Side-chain substitutions in a minibinder against a Paenibacillus dehalogenase

A binder for this site on 2-haloalkanoic acid dehalogenase from Paenibacillus has to satisfy several kinds of chemistry at once. As modeled, the site offers strand backbones that need hydrogen-bond partners, nonpolar side chains that need cover from water, and charged groups that are costly to bury unpaired.

Target sequence: MLIDQAKEVVTVLRKKYKTGLITNGKTNIQYGKIDQIGMRNDFDIIIVSEEAGVKKPDPSIFEMACTALDVRSEECIYIGDHPMNDIEGAFRAGMETIWMQANQPWQDGLTAKPLHTIDQLSKLKELL

Starting minibinder, 64 residues: MSDDDDTPEGRARALLASMVIAPIPPEERGRPSEATKKRVYERLKEFGLDPEKIARRNPFLRPR

Co-folded model of the target and the binder:
């Protein structure tokens, strides 16, 4: 089941990595979604754009996550599915990226070069 | 994560496609030091955030 796979992947990654979420949306709505799947406590930091006052792809929201995790952006890998908001945004903030490919095509003019492009959650355990 | 996905499976995938990770340095294994918590608290204020509001939702950020 995909929920169990997601929790397993995060549990494995948390053995070696600090973890955070960065999500665009309204504060109560985004926390409600996280709570509904039972993963509220699986991340070291959660940043929602409404309460942060800035949204992806603005570099400030990625910098807030780095600050909250007490790391430099160059130490970070961002895993995202939106070519502009996630991958280009994180790359321009100084992070490496992994693109979780969905139905959305890569956009012309983007400068990011993801370390990996994947279509299965389980690949994160193999690559990281 | 541009679109809301109302299924539990879609939400789980969207969470993993909204994730930042960074290695845990060996000296930071376990919980953050008090100095680290204080530094994070001050930096959050610089972004115009209320650190107590954030710490309520992320409790290990709260300094002693």
């Amino acid at each position: 089941m995909l929920i169990d796979q997601a929790k397993e992947v995060v549990t494995v990654l948390r053995k070696k990595y600090k973890t955070g979420l960065i999500t665009n949306g309204k504060t109560n709505i985004q926390y409600g979604k996280i709570d509904q799947i039972g993963m509220r406590n699986d991340f070291d930091i959660i940043i929602v754009s409404e309460e942060a006052g800035v949204k992806k792809p603005d570099p400030s929201i990625f910098e807030m996550a780095c600050t909250a995790l007490d790391v430099r952006s160059e130490e970070c890998i961002y895993i995202g599915d939106h070519p502009m908001n996630d991958i280009e945004g994180a790359f321009r903030a100084g992070m490496e990226t992994i693109w979780m490919q969905a139905n959305q095509p890569w956009q012309d003019g983007l400068t990011a070069k993801p370390l990996h492009t994947i279509d299965q959650l389980s690949k994160l355990k193999e690559l990281l | 994560m541009s679109d809301d996905d109302d299924t539990p499976e879609g939400r789980a995938r969207a969470l993993l496609a909204s994730m930042v990770i960074a290695p845990i340095p060996p000296e930071e294994r376990g919980r953050p030091s008090e100095a680290t918590k204080k530094r994070v608290y001050e930096r959050l204020k610089e972004f115009g955030l209320d650190p107590e509001k954030i710490a309520r939702r992320n409790p290990f950020l709260r300094p002693r």

In the starting model, the binder's first helix lies against mostly nonpolar target residues, its single strand pairs with target strands on both sides, and its second and third helices meet a more mixed surface. All structures and binding effects here are computed estimates, and none has been tested by experiment. Each candidate is made from the running best, initially the starting design, and compared with it.

Candidate 1 is M1R/A12Y/L16K/A17N. Binder M1 has no regular partner, while in the first helix A12 touches target I3, L16 touches target A6, V9, V10 and L121, and A17 touches target G80, D81 and M100. Predicted affinity is lower, and the starting design stays. The binder cannot be placed reliably, so its new contacts are unknown. A charge in the nonpolar surroundings of position 16 is a plausible cause, though the substitutions cannot be separated.

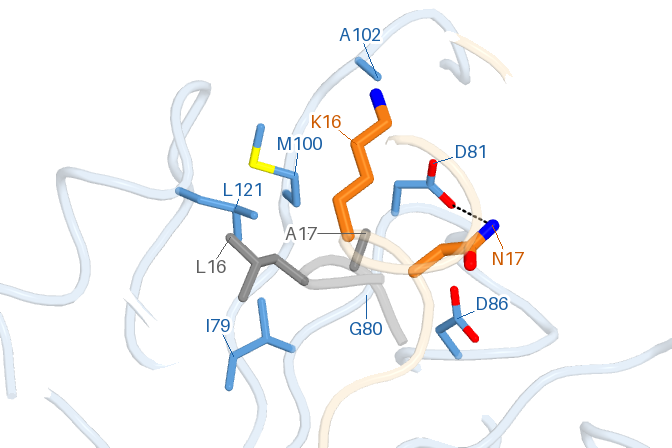
L16K/A17N near target G80, D81, M100 and L121, with old side chains in gray, new ones in orange and target residues in blue. The close-ups each come from a single predicted structure, whose polar contacts are dashed; the discussion ignores those that don't recur across predictions.

Candidate 2 is S2Q/A22W/I54W/F60H. On the binder's strand, A22 pairs with the backbone of target K18 and touches target V71 and C76. Binder S2 is free, I54 grazes target I45 and E51, and F60 rests on target D44. The candidate ranks lower and is dropped. Its binding geometry is uncertain, but tryptophan may be too large for the space alanine occupies.

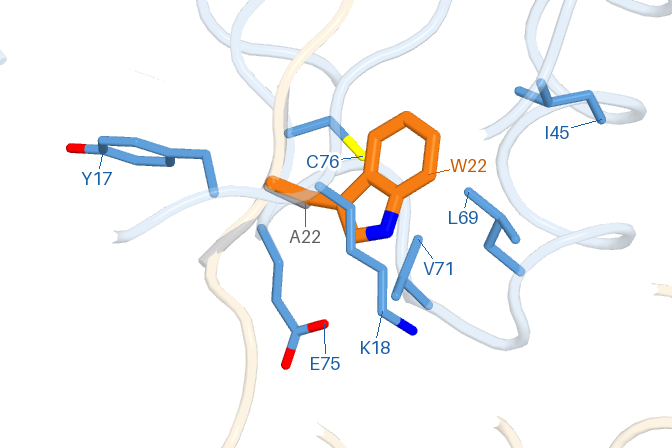
A22W beside target K18, L69, V71 and C76.

Candidate 3 is M1Q/L15T/A22Q/R39F. Besides M1 and A22, it replaces first-helix L15, which contacts target L21, I34, I37 and M39, and second-helix R39, which forms a salt bridge with target D70. It is disfavored by the calculation, and no dependable complex emerges. Less nonpolar surface, a crowded strand and the missing positive charge could each contribute.

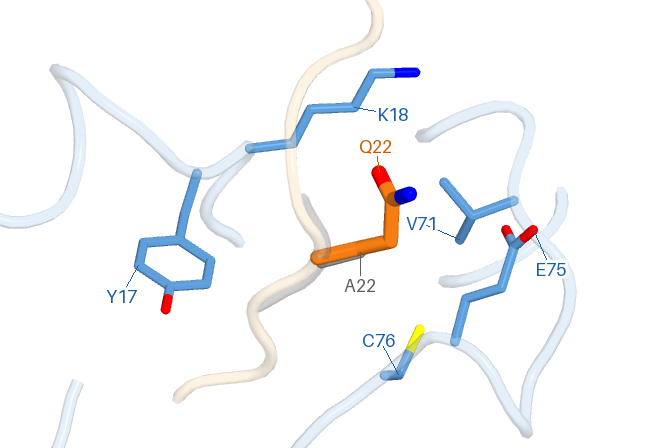
A22Q with target K18, V71, E75 and C76.

Candidate 4 is A22V alone, at the strand position facing target V71 and C76. It is predicted to bind more weakly, so alanine stays. The model leaves the new contacts unresolved. Since even this modest enlargement is disfavored, as were the sets containing tryptophan and glutamine, the space probably admits only a very small side chain.

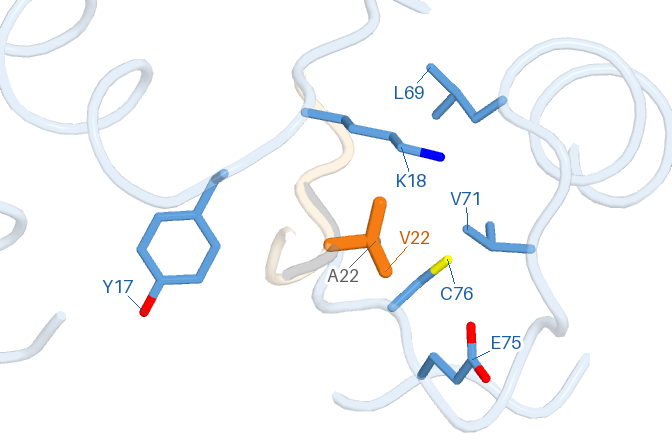
A22V next to target L69, V71 and C76.

Candidate 5 is L15F, replacing the first-helix leucine among target L21, I34, I37 and M39. Predicted binding is essentially unchanged, and leucine is retained. The ring keeps target L21, I34 and I37 and reaches K33 instead of M39, while binder L16 loses target V10. In this design, the gains and losses from the extra bulk seem to cancel.

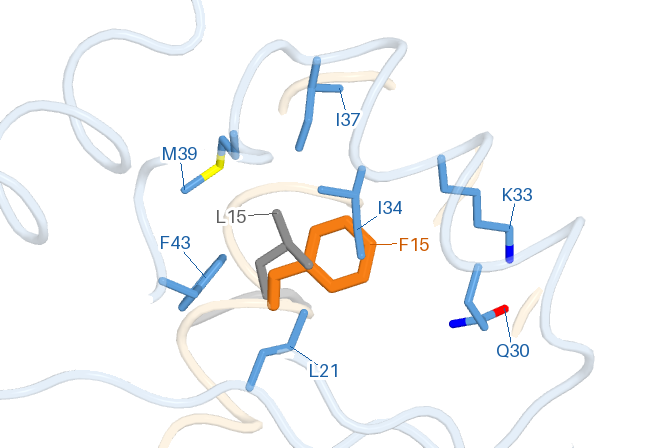
L15F among target L21, K33, I34, I37 and M39.

Candidate 6 is P23L, at the end of the binder's strand, where proline lies against target Y17 and E75. Predicted binding is reduced, and proline stays. No trustworthy arrangement of the chains is found. Proline restricts its own backbone, and it may hold the strand end in a shape that leucine does not maintain.

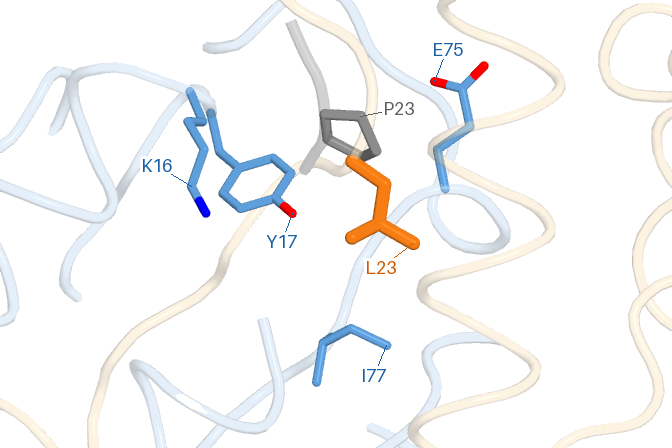
P23L near target K16, Y17, E75 and I77.

Candidate 7 is S18Y/I21A/F47E/R57Y. The backbone of binder S18 hydrogen-bonds to target I22, Y78 and I79, and strand residue I21 sits among target Y17, I77, I79 and L128. Second-helix F47 covers target E63, M64 and T67, while third-helix R57 touches target Y31 and pairs with target E51. The candidate ranks lower and is discarded. Its placement is too uncertain to read, but crowding at 18, a cavity at 21 and repulsion between binder E47 and target E63 are all possible.

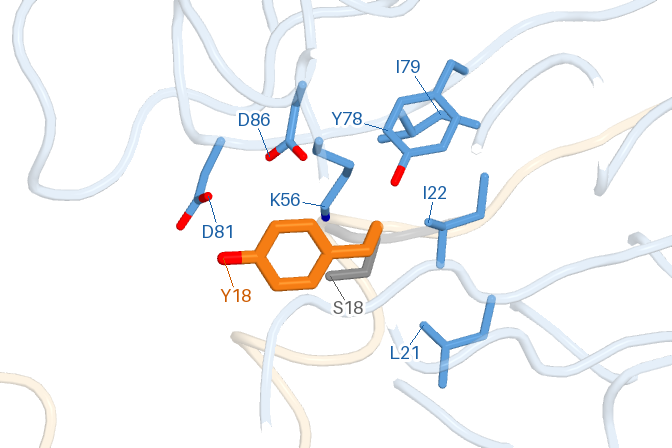
S18Y with target I22, Y78, I79 and D81.

Candidate 8 is E9W, at a first-helix position touching target L2. It ranks about level with the running best and is not adopted. Tryptophan still touches only L2, and the salt bridge from binder D4 to target K33 is among the contacts lost elsewhere. The large ring apparently finds little extra surface to cover.

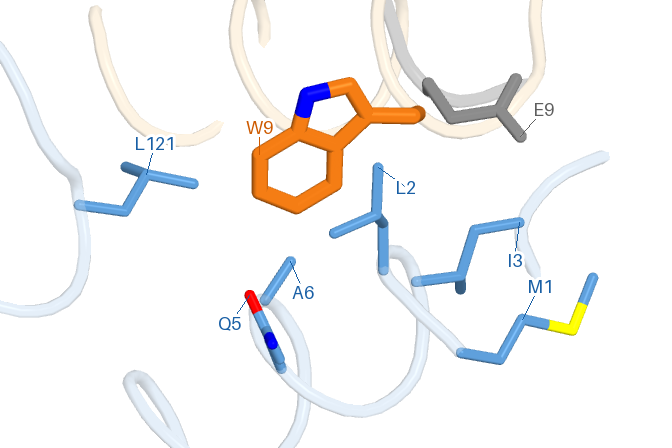
E9W beside target M1, L2, I3 and Q5.

Candidate 9 is E9M, replacing the same glutamate beside target L2 with a flexible nonpolar chain. Predicted binding is again about the same, so glutamate remains. Methionine keeps the contact, and the salt bridge from binder D4 disappears. Both results suggest that this position gains little from a nonpolar side chain.

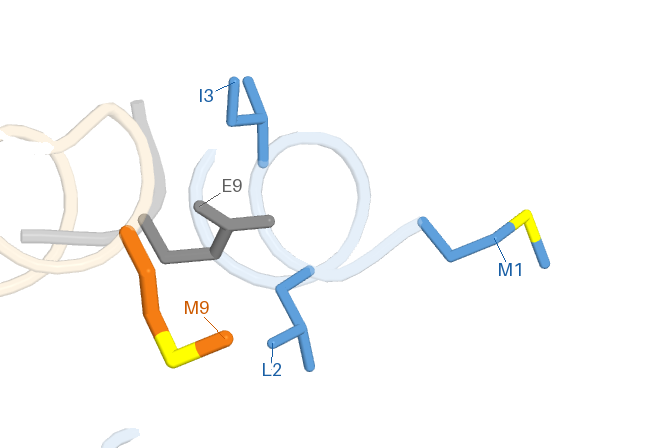
E9M beside target M1, L2 and I3.

Candidate 10 is R11Y. This first-helix arginine lies against target K33 and hydrogen-bonds to target Q36. Predicted affinity is higher, and the candidate becomes the running best. Tyrosine hydrogen-bonds to target Q30 and contacts K33 and I34, while binder E9 gains hydrogen bonds to the backbone of target L2 and I3. The ring probably suits the nonpolar parts of lysine and isoleucine, and it removes a positive charge from beside another. Binder D4 again loses its salt bridge, which therefore seems dispensable.

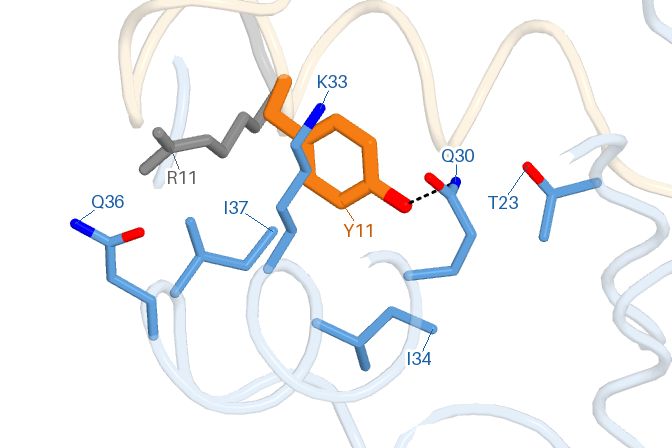
R11Y with target Q30, K33, I34 and Q36.

Candidate 11 is P8L/I24L/R56N/R57M. First-helix P8 only brushes target I3, Q36 and I37, and I24, just past the strand, contacts target K16, Y17 and K18. In the third helix, R56 has no consistent partner, and R57 touches target Y31 close to the like charge of target R40. The candidate is predicted to bind far more tightly, and all four substitutions join R11Y in the running best. Binder L8 now rests on target Q36 and I37, and L24 keeps the backbone bond to target K16. Binder N56 hydrogen-bonds to target Y31 and E51, while M57 pairs with the backbone of target I46 and touches target I47 and M64. Fuller packing and relief of charge repulsion are likely contributors, but no single substitution can be credited.

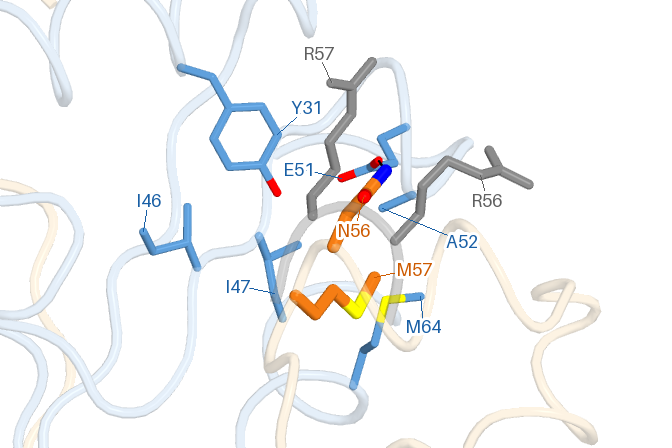
R56N/R57M near target Y31, I46, I47, E51 and M64, with the old binder laid onto the new pose.

Candidate 12 is R13L. This first-helix arginine lies along target M100 and L121 and hydrogen-bonds to the backbone of target Q101. Predicted affinity is much lower, and arginine stays. Leucine retains only L121. The position seems to need arginine's reach, with a hydrocarbon stem for packing and a polar tip for the backbone.

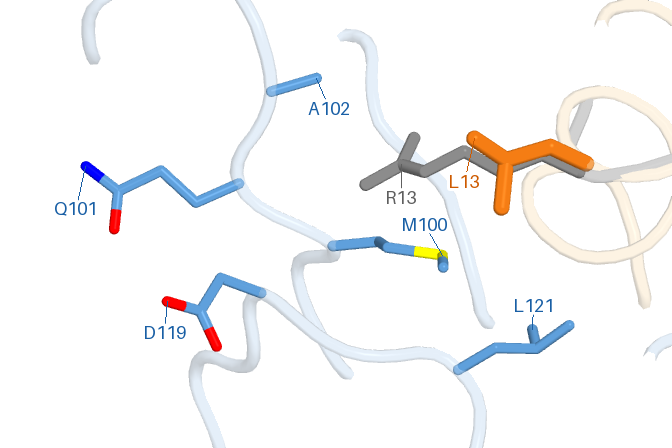
R13L with target M100, Q101 and L121.

Candidate 13 is L15F in the current running best, where leucine touches target L21 and I34. This time predicted binding is reduced, and leucine stays. The ring adds target K33 and I37, but binder E9 loses its backbone partners, target L2 and I3. Extra bulk may shift the first helix away from those bonds, which were absent when candidate 5 was made. A substitution's effect can depend on the rest of the design.

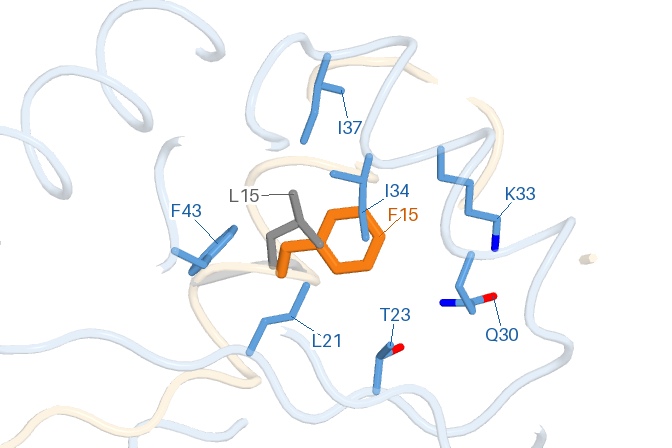
L15F among target L21, K33, I34 and I37.

Candidate 14 is P23L in the current running best, where the proline rests on target E75. It is strongly disfavored by the calculation and is not kept. Once more the model cannot settle the binder in place. A similar result in two backgrounds strengthens the inference that proline shapes the strand end.

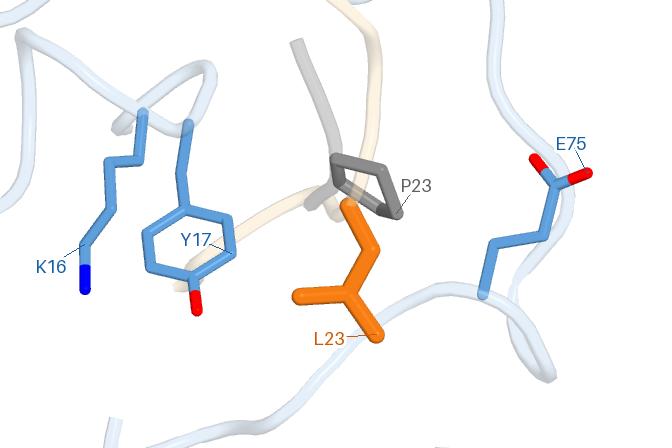
P23L near target K16, Y17 and E75.

Candidate 15 is S2G/L24I/L49N/N58S, all in binder loops. S2 skims target N103, L24 touches target Y17 and K18, L49 touches target M64, and N58 contacts target I45 and hydrogen-bonds to the backbone of target D44. The candidate ranks lower and is set aside. Binder G2 has no lasting contact, I24 adds a contact with target K16, S58 keeps asparagine's partners, and N49 only grazes the target. Weaker packing at 49 or the changed branching at 24 may be responsible.

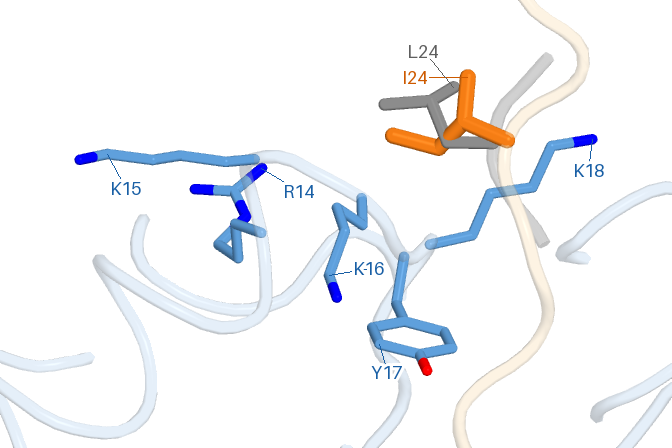
L24I alongside target K16, Y17 and K18.

Candidate 16 is M1V, at the binder's amino terminus, which has no persistent contact with the target. Predicted affinity is lower, so methionine remains. Valine is equally unengaged, and the backbone of binder S18 regains a hydrogen bond to target Y78. The contacts do not explain this result.

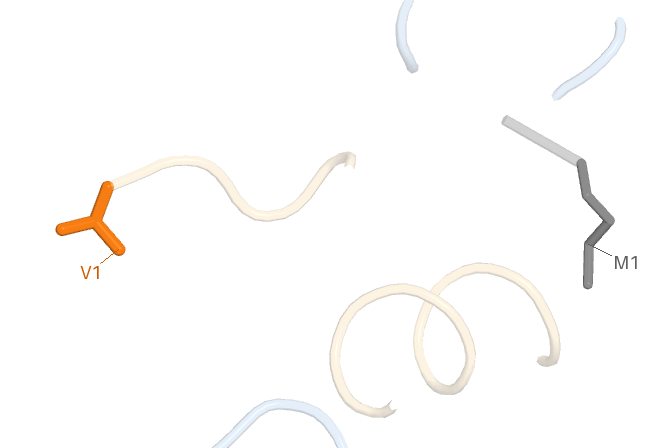
M1V, with the old binder laid onto the new pose and no target residue close enough to draw.

Candidate 17 is L24V. The leucine touches target Y17 and K18 and pairs with the backbone of target K16. The candidate is predicted to bind far more weakly, and leucine stays. Valine keeps these partners, yet binder N56 no longer lies against target E51, and M57 loses target I47 and M64. Valine, like isoleucine, branches next to the backbone and might alter how the later helices are seated, but local contacts do not account for so large a drop.

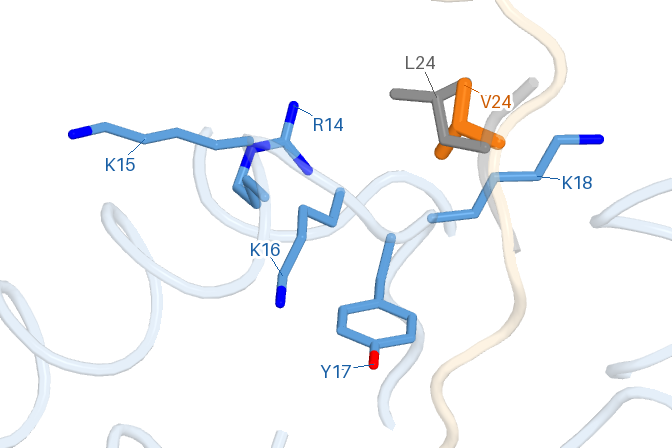
L24V alongside target K15, K16, Y17 and K18.

Candidate 18 is N58V, just after the third helix, where asparagine touches target I45 and hydrogen-bonds to the backbone of target D44. Predicted binding is improved, and this becomes the running best. Valine keeps I45 and gives up the hydrogen bond. Among other shifts, target D70 gains a contact with binder T36 and loses a salt bridge with binder R43. A nonpolar neighbor probably suits I45 better, and a hydrogen bond in competition with water may be worth little.

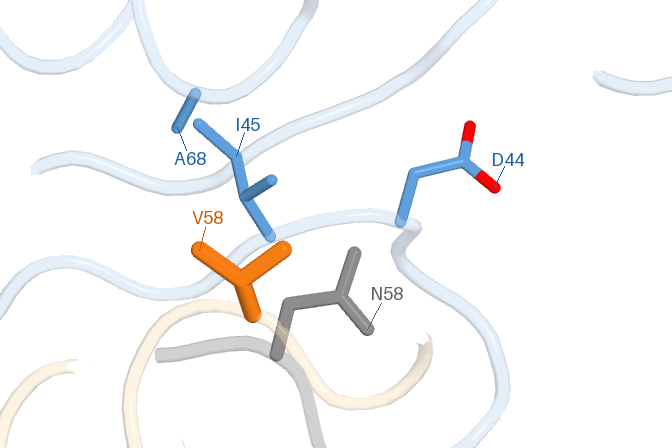
N58V with target D44, I45 and A68.

Candidate 19 is L44N, replacing a second-helix leucine that lies on target T67 and A68. It ranks far lower, and leucine is retained. Asparagine keeps only T67, while binder V20, E28 and F47 lose their contacts with target L69, K18 and E63, respectively. A smaller polar group probably covers this patch poorly and loosens the surrounding interface.

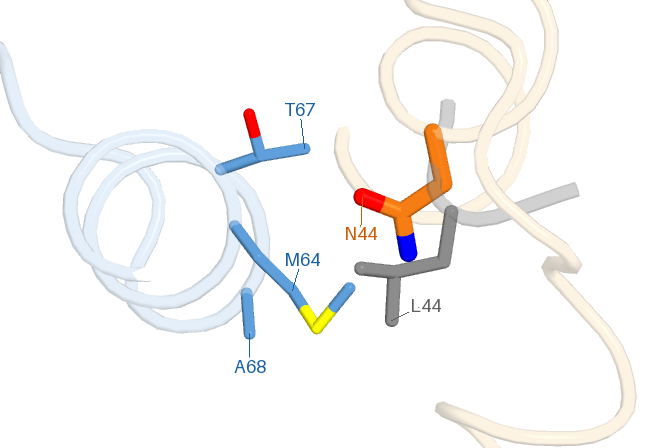
L44N facing target M64, T67 and A68.

The overall best is candidate 18, which carries P8L/R11Y/I24L/R56N/R57M/N58V. Its predicted affinity is far higher than that of the starting design, and its interface is modeled with confidence.

Final sequence: MSDDDDTLEGYARALLASMVIAPLPPEERGRPSEATKKRVYERLKEFGLDPEKIANMVPFLRPR

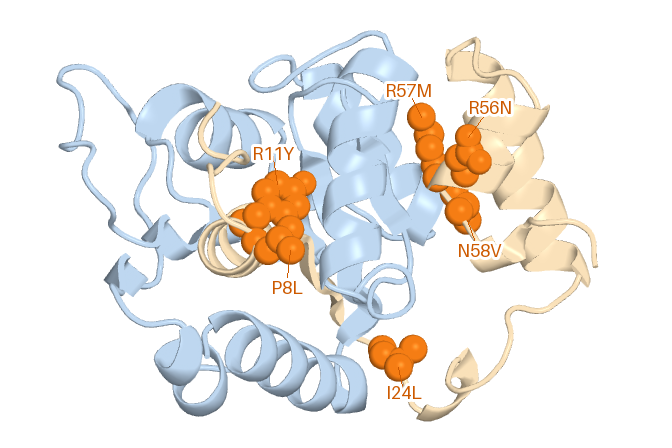
The whole final complex, with the target in pale blue, the binder in pale orange and side chains that differ from the start as orange spheres.

The predictions favor a binder built around backbone pairing from S18 to L24. Along this stretch, nonpolar M19, V20 and I21 lie against the target, although none was varied alone. Position 22 is best left as alanine, 23 as proline, and 24 as leucine, clearly over valine and less certainly over isoleucine.

In the binder's first helix, the calculation favors tyrosine at 11 against target Q30, K33 and I34, and a long hydrogen-bond donor, arginine, at 13. Leucines at 15 and 16 cover nonpolar target surface, while position 9 gains nothing from the nonpolar replacements tried. Farther along, it favors leucine at 44 against target T67 and A68, and valine at 58 against target I45. Binder L8, L24, N56 and M57 are favored as a set.

The predictions argue against enlarging binder position 22, replacing P23 or R13 with leucine, making position 44 polar, or placing phenylalanine at 15 in the improved background. Overall they favor an undisturbed strand, flanked by well-fitted nonpolar side chains and by polar groups that can reach a partner.